Varying a minibinder against RidA

The surface this binder covers on RidA, an enamine deaminase from Pseudomonadota, is a patch of helices bordered by loops. Tyrosines and small side chains lie along the helices, among acidic residues, while the loops bring both positive and negative charges. The binder is a 64-residue protein with three helices.

The target sequence is: MKKPIIPEEFKHYFDDWHFSPAIESDGTVYLSGVTAARKDKQISTNPEEQFHDAFYKLGVYLNAAGLTYDDILEMTTFHIDLKKHIDVFSKVKDEYVKKPFPAWSAIGVSEFIPLNALVEMRVVARR

The starting binder is: SLTEPEALEELIQGSLRRARRMMPGPLTPTEEARAIAFAIDLFRSKLRKGETPEEIQGFARRIA

Co-folded model of the target and the binder:
Amino acid sequence: MKKPIIPEEFKHYFDDWHFSPAIESDGTVYLSGVTAARKDKQISTNPEEQFHDAFYKLGVYLNAAGLTYDDILEMTTFHIDLKKHIDVFSKVKDEYVKKPFPAWSAIGVSEFIPLNALVEMRVVARR
Amino acid sequence: SLTEPEALEELIQGSLRRARRMMPGPLTPTEEARAIAFAIDLFRSKLRKGETPEEIQGFARRIA
């Protein structure tokens, strides 16, 4: 039986966009894609600031599930201008994601729905 | 030198400032509690992984 996980900070995704920030089934938690998008505010155009925003939001999703970054099993990250930004993204990621490292794929894409988004992170975590 | 409680306080304040930027209005009690819990969990993880109080302070200021 799937269980929606809907942090108060991002309830508008459930109410207005009709998706759950995360879904849990059998101790495994599947997160919807996380960008730096925030309600009623423009995404930072500074890449490093935007990546910290995205990781903060990821942390909120995980915390709402009773988890932390250490519980991540797999990350798929999608990037605008991947090669230009990957060094900065990797530095920011290292501040949050520590050993043992999750599985990770980083993939270049052409656009995201939120304006100015440079990254979207798809995460699977487990209790 | 910087103490662990001082570094934790800076990380809590950095987390709260970032939460305030991420949310459309003043933080609700739930949002505030989550930002504080986030900071405490992250602080413990960073210490466990060998980061010094000074390194944690630097991080706290980068996310503030």

Every structure and binding outcome here is computed rather than measured. In the starting model, the binder's first helix lies against target E49, D53 and Y56. Its second runs from target E9 past Y69 to K98, and its third meets target H52, E95 and Y96. Each variant makes one substitution in the parent, meaning the best design so far, and is compared with that parent.

Suppose T28→K were present. Would the design become a poorer binder of RidA?

Result: No, it is predicted to be about as good as before. Binder T28 sits in the loop between the first two helices and only grazes target E8. Lysine does the same, forming no salt bridge despite its opposite charge. The parent stays.

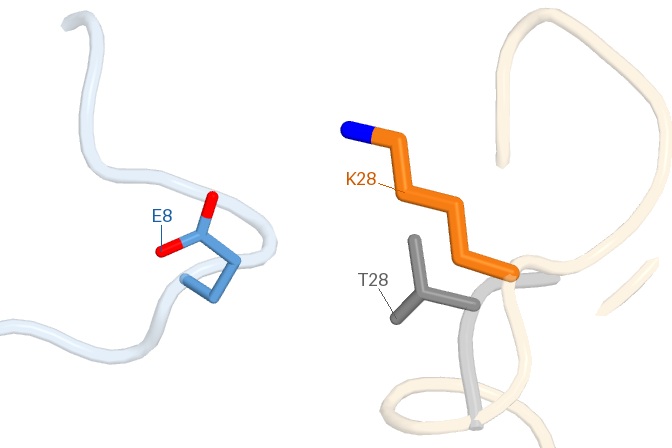
T28→K beside target E8, with the old side chain gray, the new one orange and target residues blue, as in every close-up. These views use one predicted model apiece and draw its polar contacts as dashes; only those that persist from model to model count as bonds in the text.

Does R62→H leave the target bound more firmly than the parent does?

Result: No, about as firmly in the prediction. On the binder's third helix, R62 forms a salt bridge with target E95, and histidine rests against that glutamate instead. Elsewhere, binder S15 gains hydrogen bonds to target Y56 while a few packing contacts drop away. The salt bridge appears replaceable, but the parent keeps arginine.

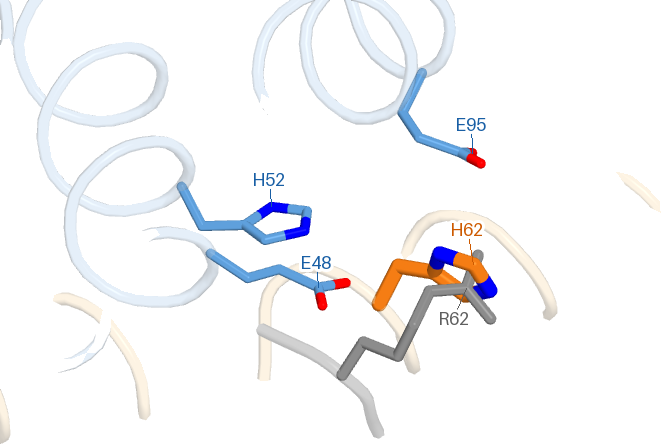
R62→H with target E48, H52 and E95.

Does A19→G weaken the interaction between binder and target?

Result: No, the modelled interaction is essentially unaffected. Binder A19, in the first helix, sets its methyl group against target Y56, and glycine leaves only a glancing contact. That bit of packing seems to matter little, or is offset by new contacts such as binder D41 against target T68. Alanine stays.

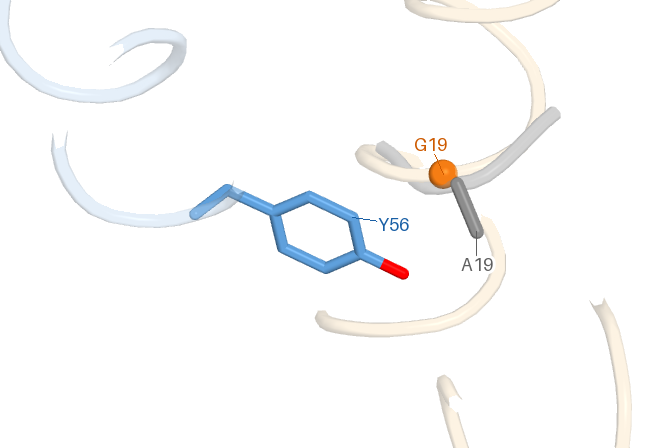
A19→G next to target Y56.

Is F59→Y an upgrade over the parent for binding?

Result: No, it's a large predicted downgrade. Binder F59 reaches from the third helix to nestle against target H52, E95 and Y96. With tyrosine, the binder cannot be placed reliably, so there are no new contacts to inspect. The only chemical difference is a hydroxyl, which may lack room or a hydrogen-bonding partner at this site.

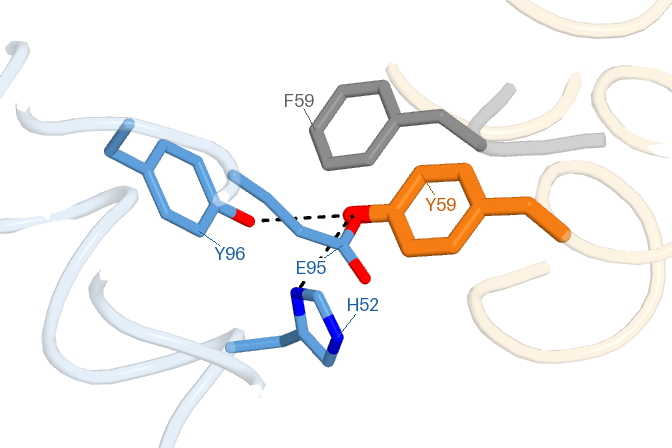
F59→Y with target H52, E95 and Y96.

How would you classify the effect of R18→Y on affinity: enhancing, neutral or detrimental?

Result: Detrimental, and strongly so in the prediction. Binder R18, in the first helix, forms salt bridges with target E49 and D53 while lying against target H52 and Y56. The tyrosine variant yields no trustworthy bound structure. A rigid, neutral ring probably cannot replace a flexible side chain that supplies packing and positive charge together.

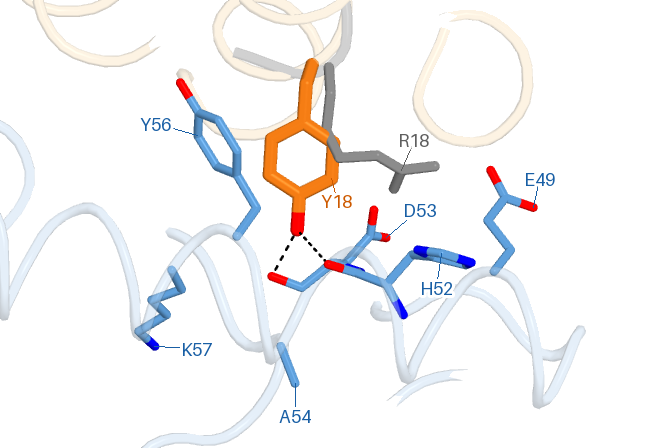
R18→Y among target E49, H52, D53 and Y56.

Where does the S45→D variant land relative to the parent?

Result: Below it in predicted binding. Binder S45, in the second helix, makes a hydrogen bond to target D70. Aspartate instead touches and hydrogen-bonds to target T68, but its negative charge remains close to D70. Repulsion between the two acids is a likely cost, and the new bond does not seem to repay it.

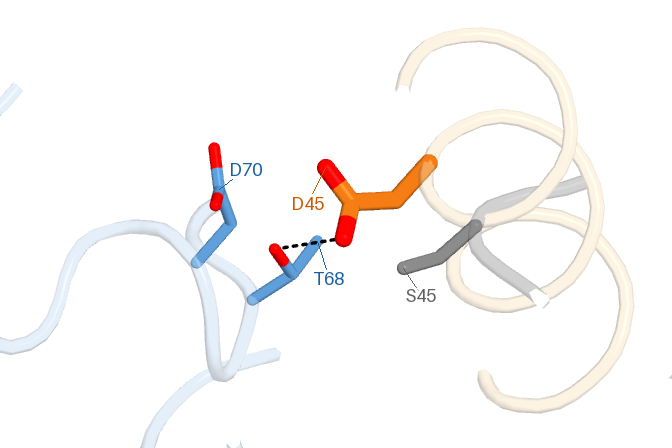
S45→D with target T68 and D70.

Suppose the binder carried R21→M. Would it bind more poorly?

Result: Yes, it is expected to be a poorer binder. From the first helix, binder R21 makes backbone hydrogen bonds with target R38 and K41 and a salt bridge with target E49. Methionine preserves the backbone bonds and loses the bridge, which suggests that arginine's charged tip contributes something in this parent.

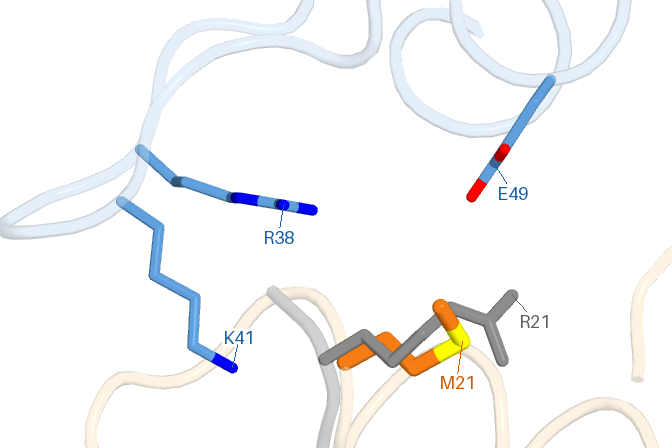
R21→M with target R38, K41 and E49.

At the same position, would R21→Y hold the target more firmly than the parent does?

Result: No, less firmly, according to the prediction. Tyrosine cannot reproduce arginine's salt bridge to target E49, and the complex is too uncertain to show whether the backbone bonds survive. Both a flexible and an aromatic neutral replacement fall short, consistent with a preference for positive charge. Binder R21 stays.

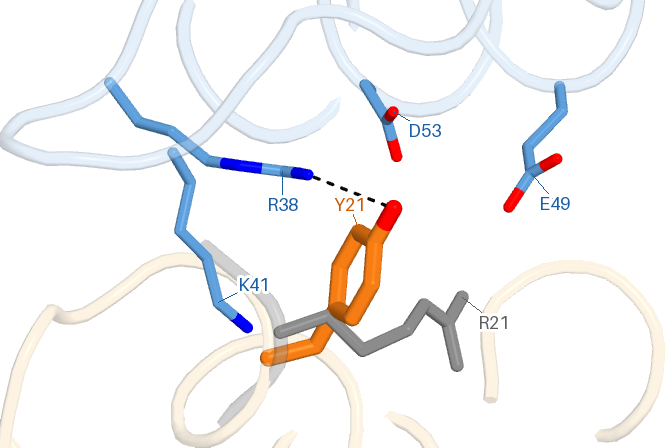
R21→Y with target R38, K41, E49 and D53.

Does R62→Y loosen the binder's grip on the target?

Result: Yes, it weakens the predicted interaction. Binder R62 gives up the charge that pairs with target E95, and no dependable binding arrangement emerges. Losing the salt bridge is unlikely to be the whole explanation, since histidine loses it without penalty. The longer tyrosine ring may be harder to accommodate here.

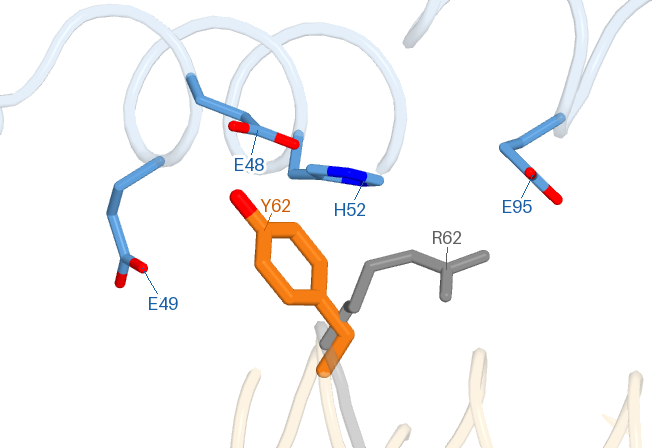
R62→Y with target E48, E49, H52 and E95.

Is K49→D an upgrade on the parent?

Result: Yes, it's a large upgrade in predicted binding. Binder K49, at the end of the second helix, lies against target K98 and hydrogen-bonds to the backbone of target K99. Aspartate gives up that bond but keeps the packing and adds a salt bridge to K98. Replacing a positive charge beside two target lysines plausibly explains the gain, although contacts also shift farther away, where binder M22 and M23 engage target K39. This variant becomes the parent.

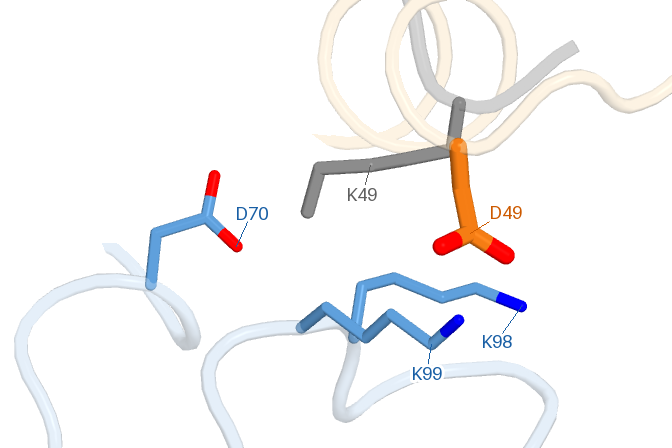
K49→D with target D70, K98 and K99.

Is the effect of S15→T on affinity enhancing, neutral or detrimental?

Result: Neutral, as computed. Serine and threonine both just brush target Y56 from the binder's first helix, so the extra methyl group finds little to do. Among the shifts elsewhere, binder R21 gains backbone hydrogen bonds and loses its salt bridge to target E49, a caution against treating that bridge as indispensable. Serine stays.

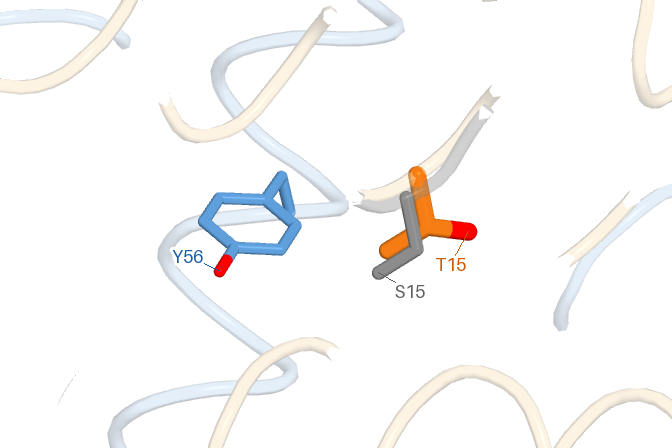
S15→T next to target Y56.

Where does E31→R fall relative to the parent?

Result: Far below it in modelled binding. In this parent, binder E31, early in the second helix, touches target E9 and forms a salt bridge with target K39. Arginine contacts target E8 and E9 and pairs with E9, which sounds attractive. However, the K39 bridge disappears, as do the hydrogen bonds from binder M22 to target K39 and from binder T30 to target E8. Binder R34 already pairs with E9, so a second arginine may add little while disturbing useful contacts.

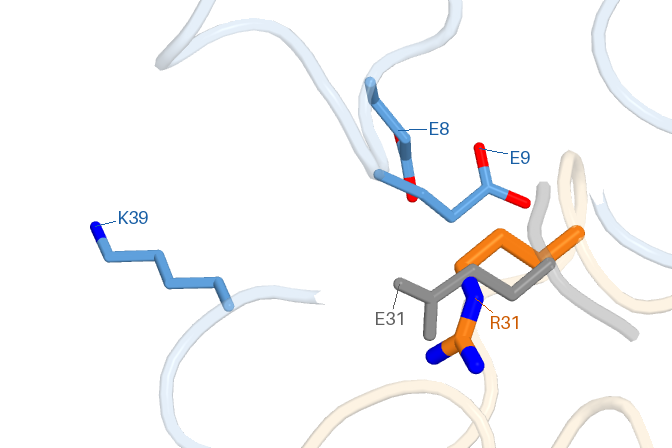
E31→R with target E8, E9 and K39.

Suppose P24→G were introduced. Would the binder be poorer for it?

Result: No, its predicted binding is about as good as before. Binder P24, in the loop after the first helix, leans on target D40, whereas glycine makes no lasting contact. A few neighboring contacts go too, yet the outcome hardly moves, suggesting that this proline bears little of the load. The parent is unchanged.

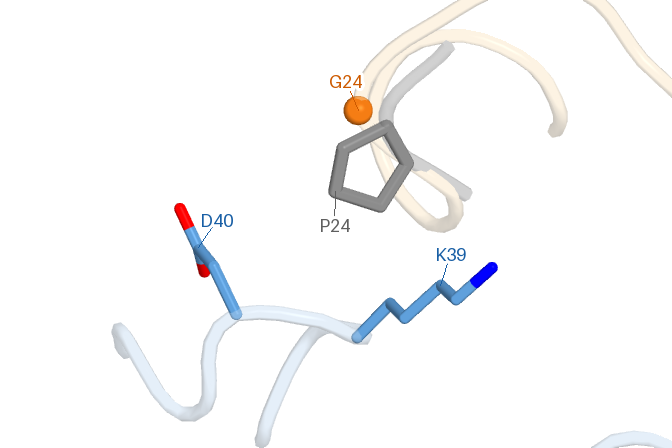
P24→G beside target K39 and D40.

Would you expect F38→I to leave the target bound more firmly than the parent does?

Result: Yes, the prediction has it bound more firmly. Midway along the second helix, binder F38 contacts target Y56, G59, Y69 and Y96. Isoleucine keeps Y56 and G59, releases the other two tyrosines and picks up target V60, while binder A35 settles against target Y56. The smaller, branched side chain may let the helices fit together better. This variant becomes the parent, carrying F38→I/K49→D.

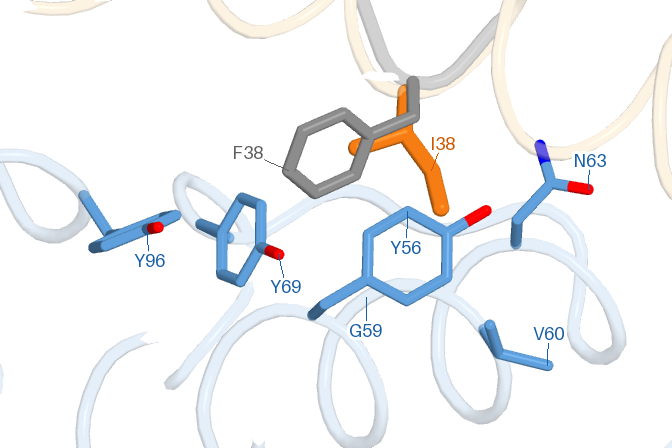
F38→I among target Y56, G59, V60, Y69 and Y96.

Does A19→I weaken the interaction with RidA?

Result: No, the computed interaction is essentially unchanged. Isoleucine rests on target Y56 just as alanine does. Binder S15 gains contact with that tyrosine while binder A35 loses it. Together with the glycine variant, this suggests that binder position 19 tolerates a range of sizes without rewarding bulk. Alanine is retained.

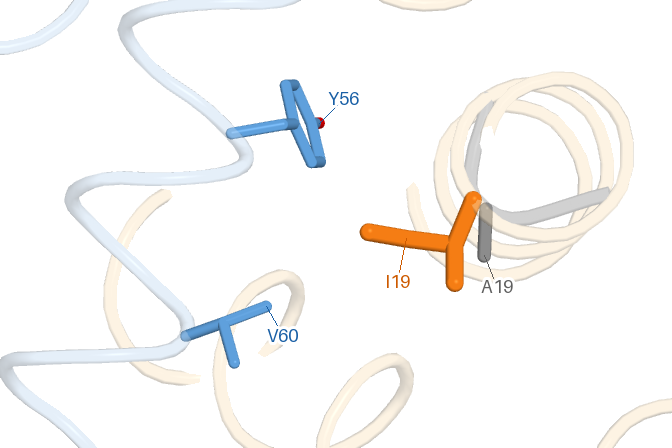
A19→I with target Y56 and V60.

Does K46→M count as an upgrade for binding?

Result: No, it's predicted to be a sideways move. Binder K46, in the second helix, makes a salt bridge with target E95 and a hydrogen bond to its backbone, but also sits near the positive target K98. Methionine only skims K98. Attraction and repulsion vanish together and may roughly cancel, and the parent keeps lysine.

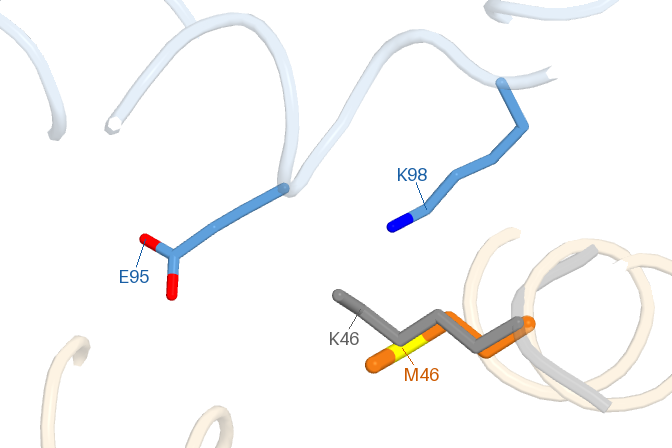
K46→M with target E95 and K98.

How should D49→S be classed for affinity: enhancing, neutral or detrimental?

Result: Neutral in the prediction. In the current parent, binder D49 lies against target K98 without the earlier salt bridge, and serine keeps that contact. The large gain from K49→D may therefore owe more to removing lysine than to adding a negative charge. Aspartate stays.

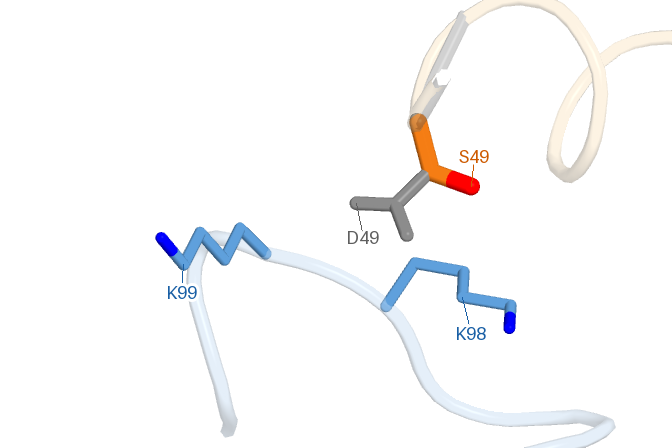
D49→S with target K98 and K99.

The best design overall carries F38→I/K49→D. Its predicted binding is far better than that of the starting binder, and its interface is modelled with confidence.

Its sequence is: SLTEPEALEELIQGSLRRARRMMPGPLTPTEEARAIAIAIDLFRSKLRDGETPEEIQGFARRIA

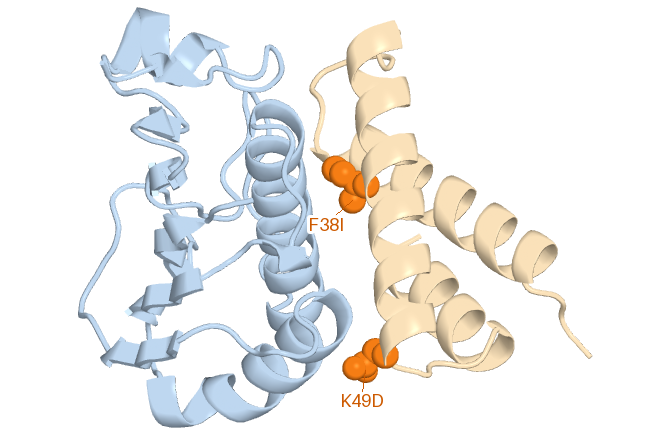
The whole final complex, with the target pale blue, the binder pale orange and the side chains from F38→I/K49→D as orange spheres.

For this face of RidA, the predictions favor a hydrophobic center with carefully sized side chains. Isoleucine at binder position 38 covers target Y56, G59 and V60, and phenylalanine at 59 fits against target E95 and Y96. On the first helix, they favor arginine at 18, facing target E49 and D53, and arginine over methionine or tyrosine at 21. Binder M22, R34, L42 and R48 also line the interface, though no substitution tests them.

Around that center, the predictions favor glutamate over arginine at binder position 31, serine at 45 beside target D70, aspartate or serine at 49 beside target K98, and arginine or histidine at 62. Binder positions 15, 19, 24, 28 and 46 tolerate the replacements tried. The choices to avoid, by these predictions, are tyrosine at binder positions 18, 21, 59 and 62, a negative charge at 45, and a positive charge at 31 or 49.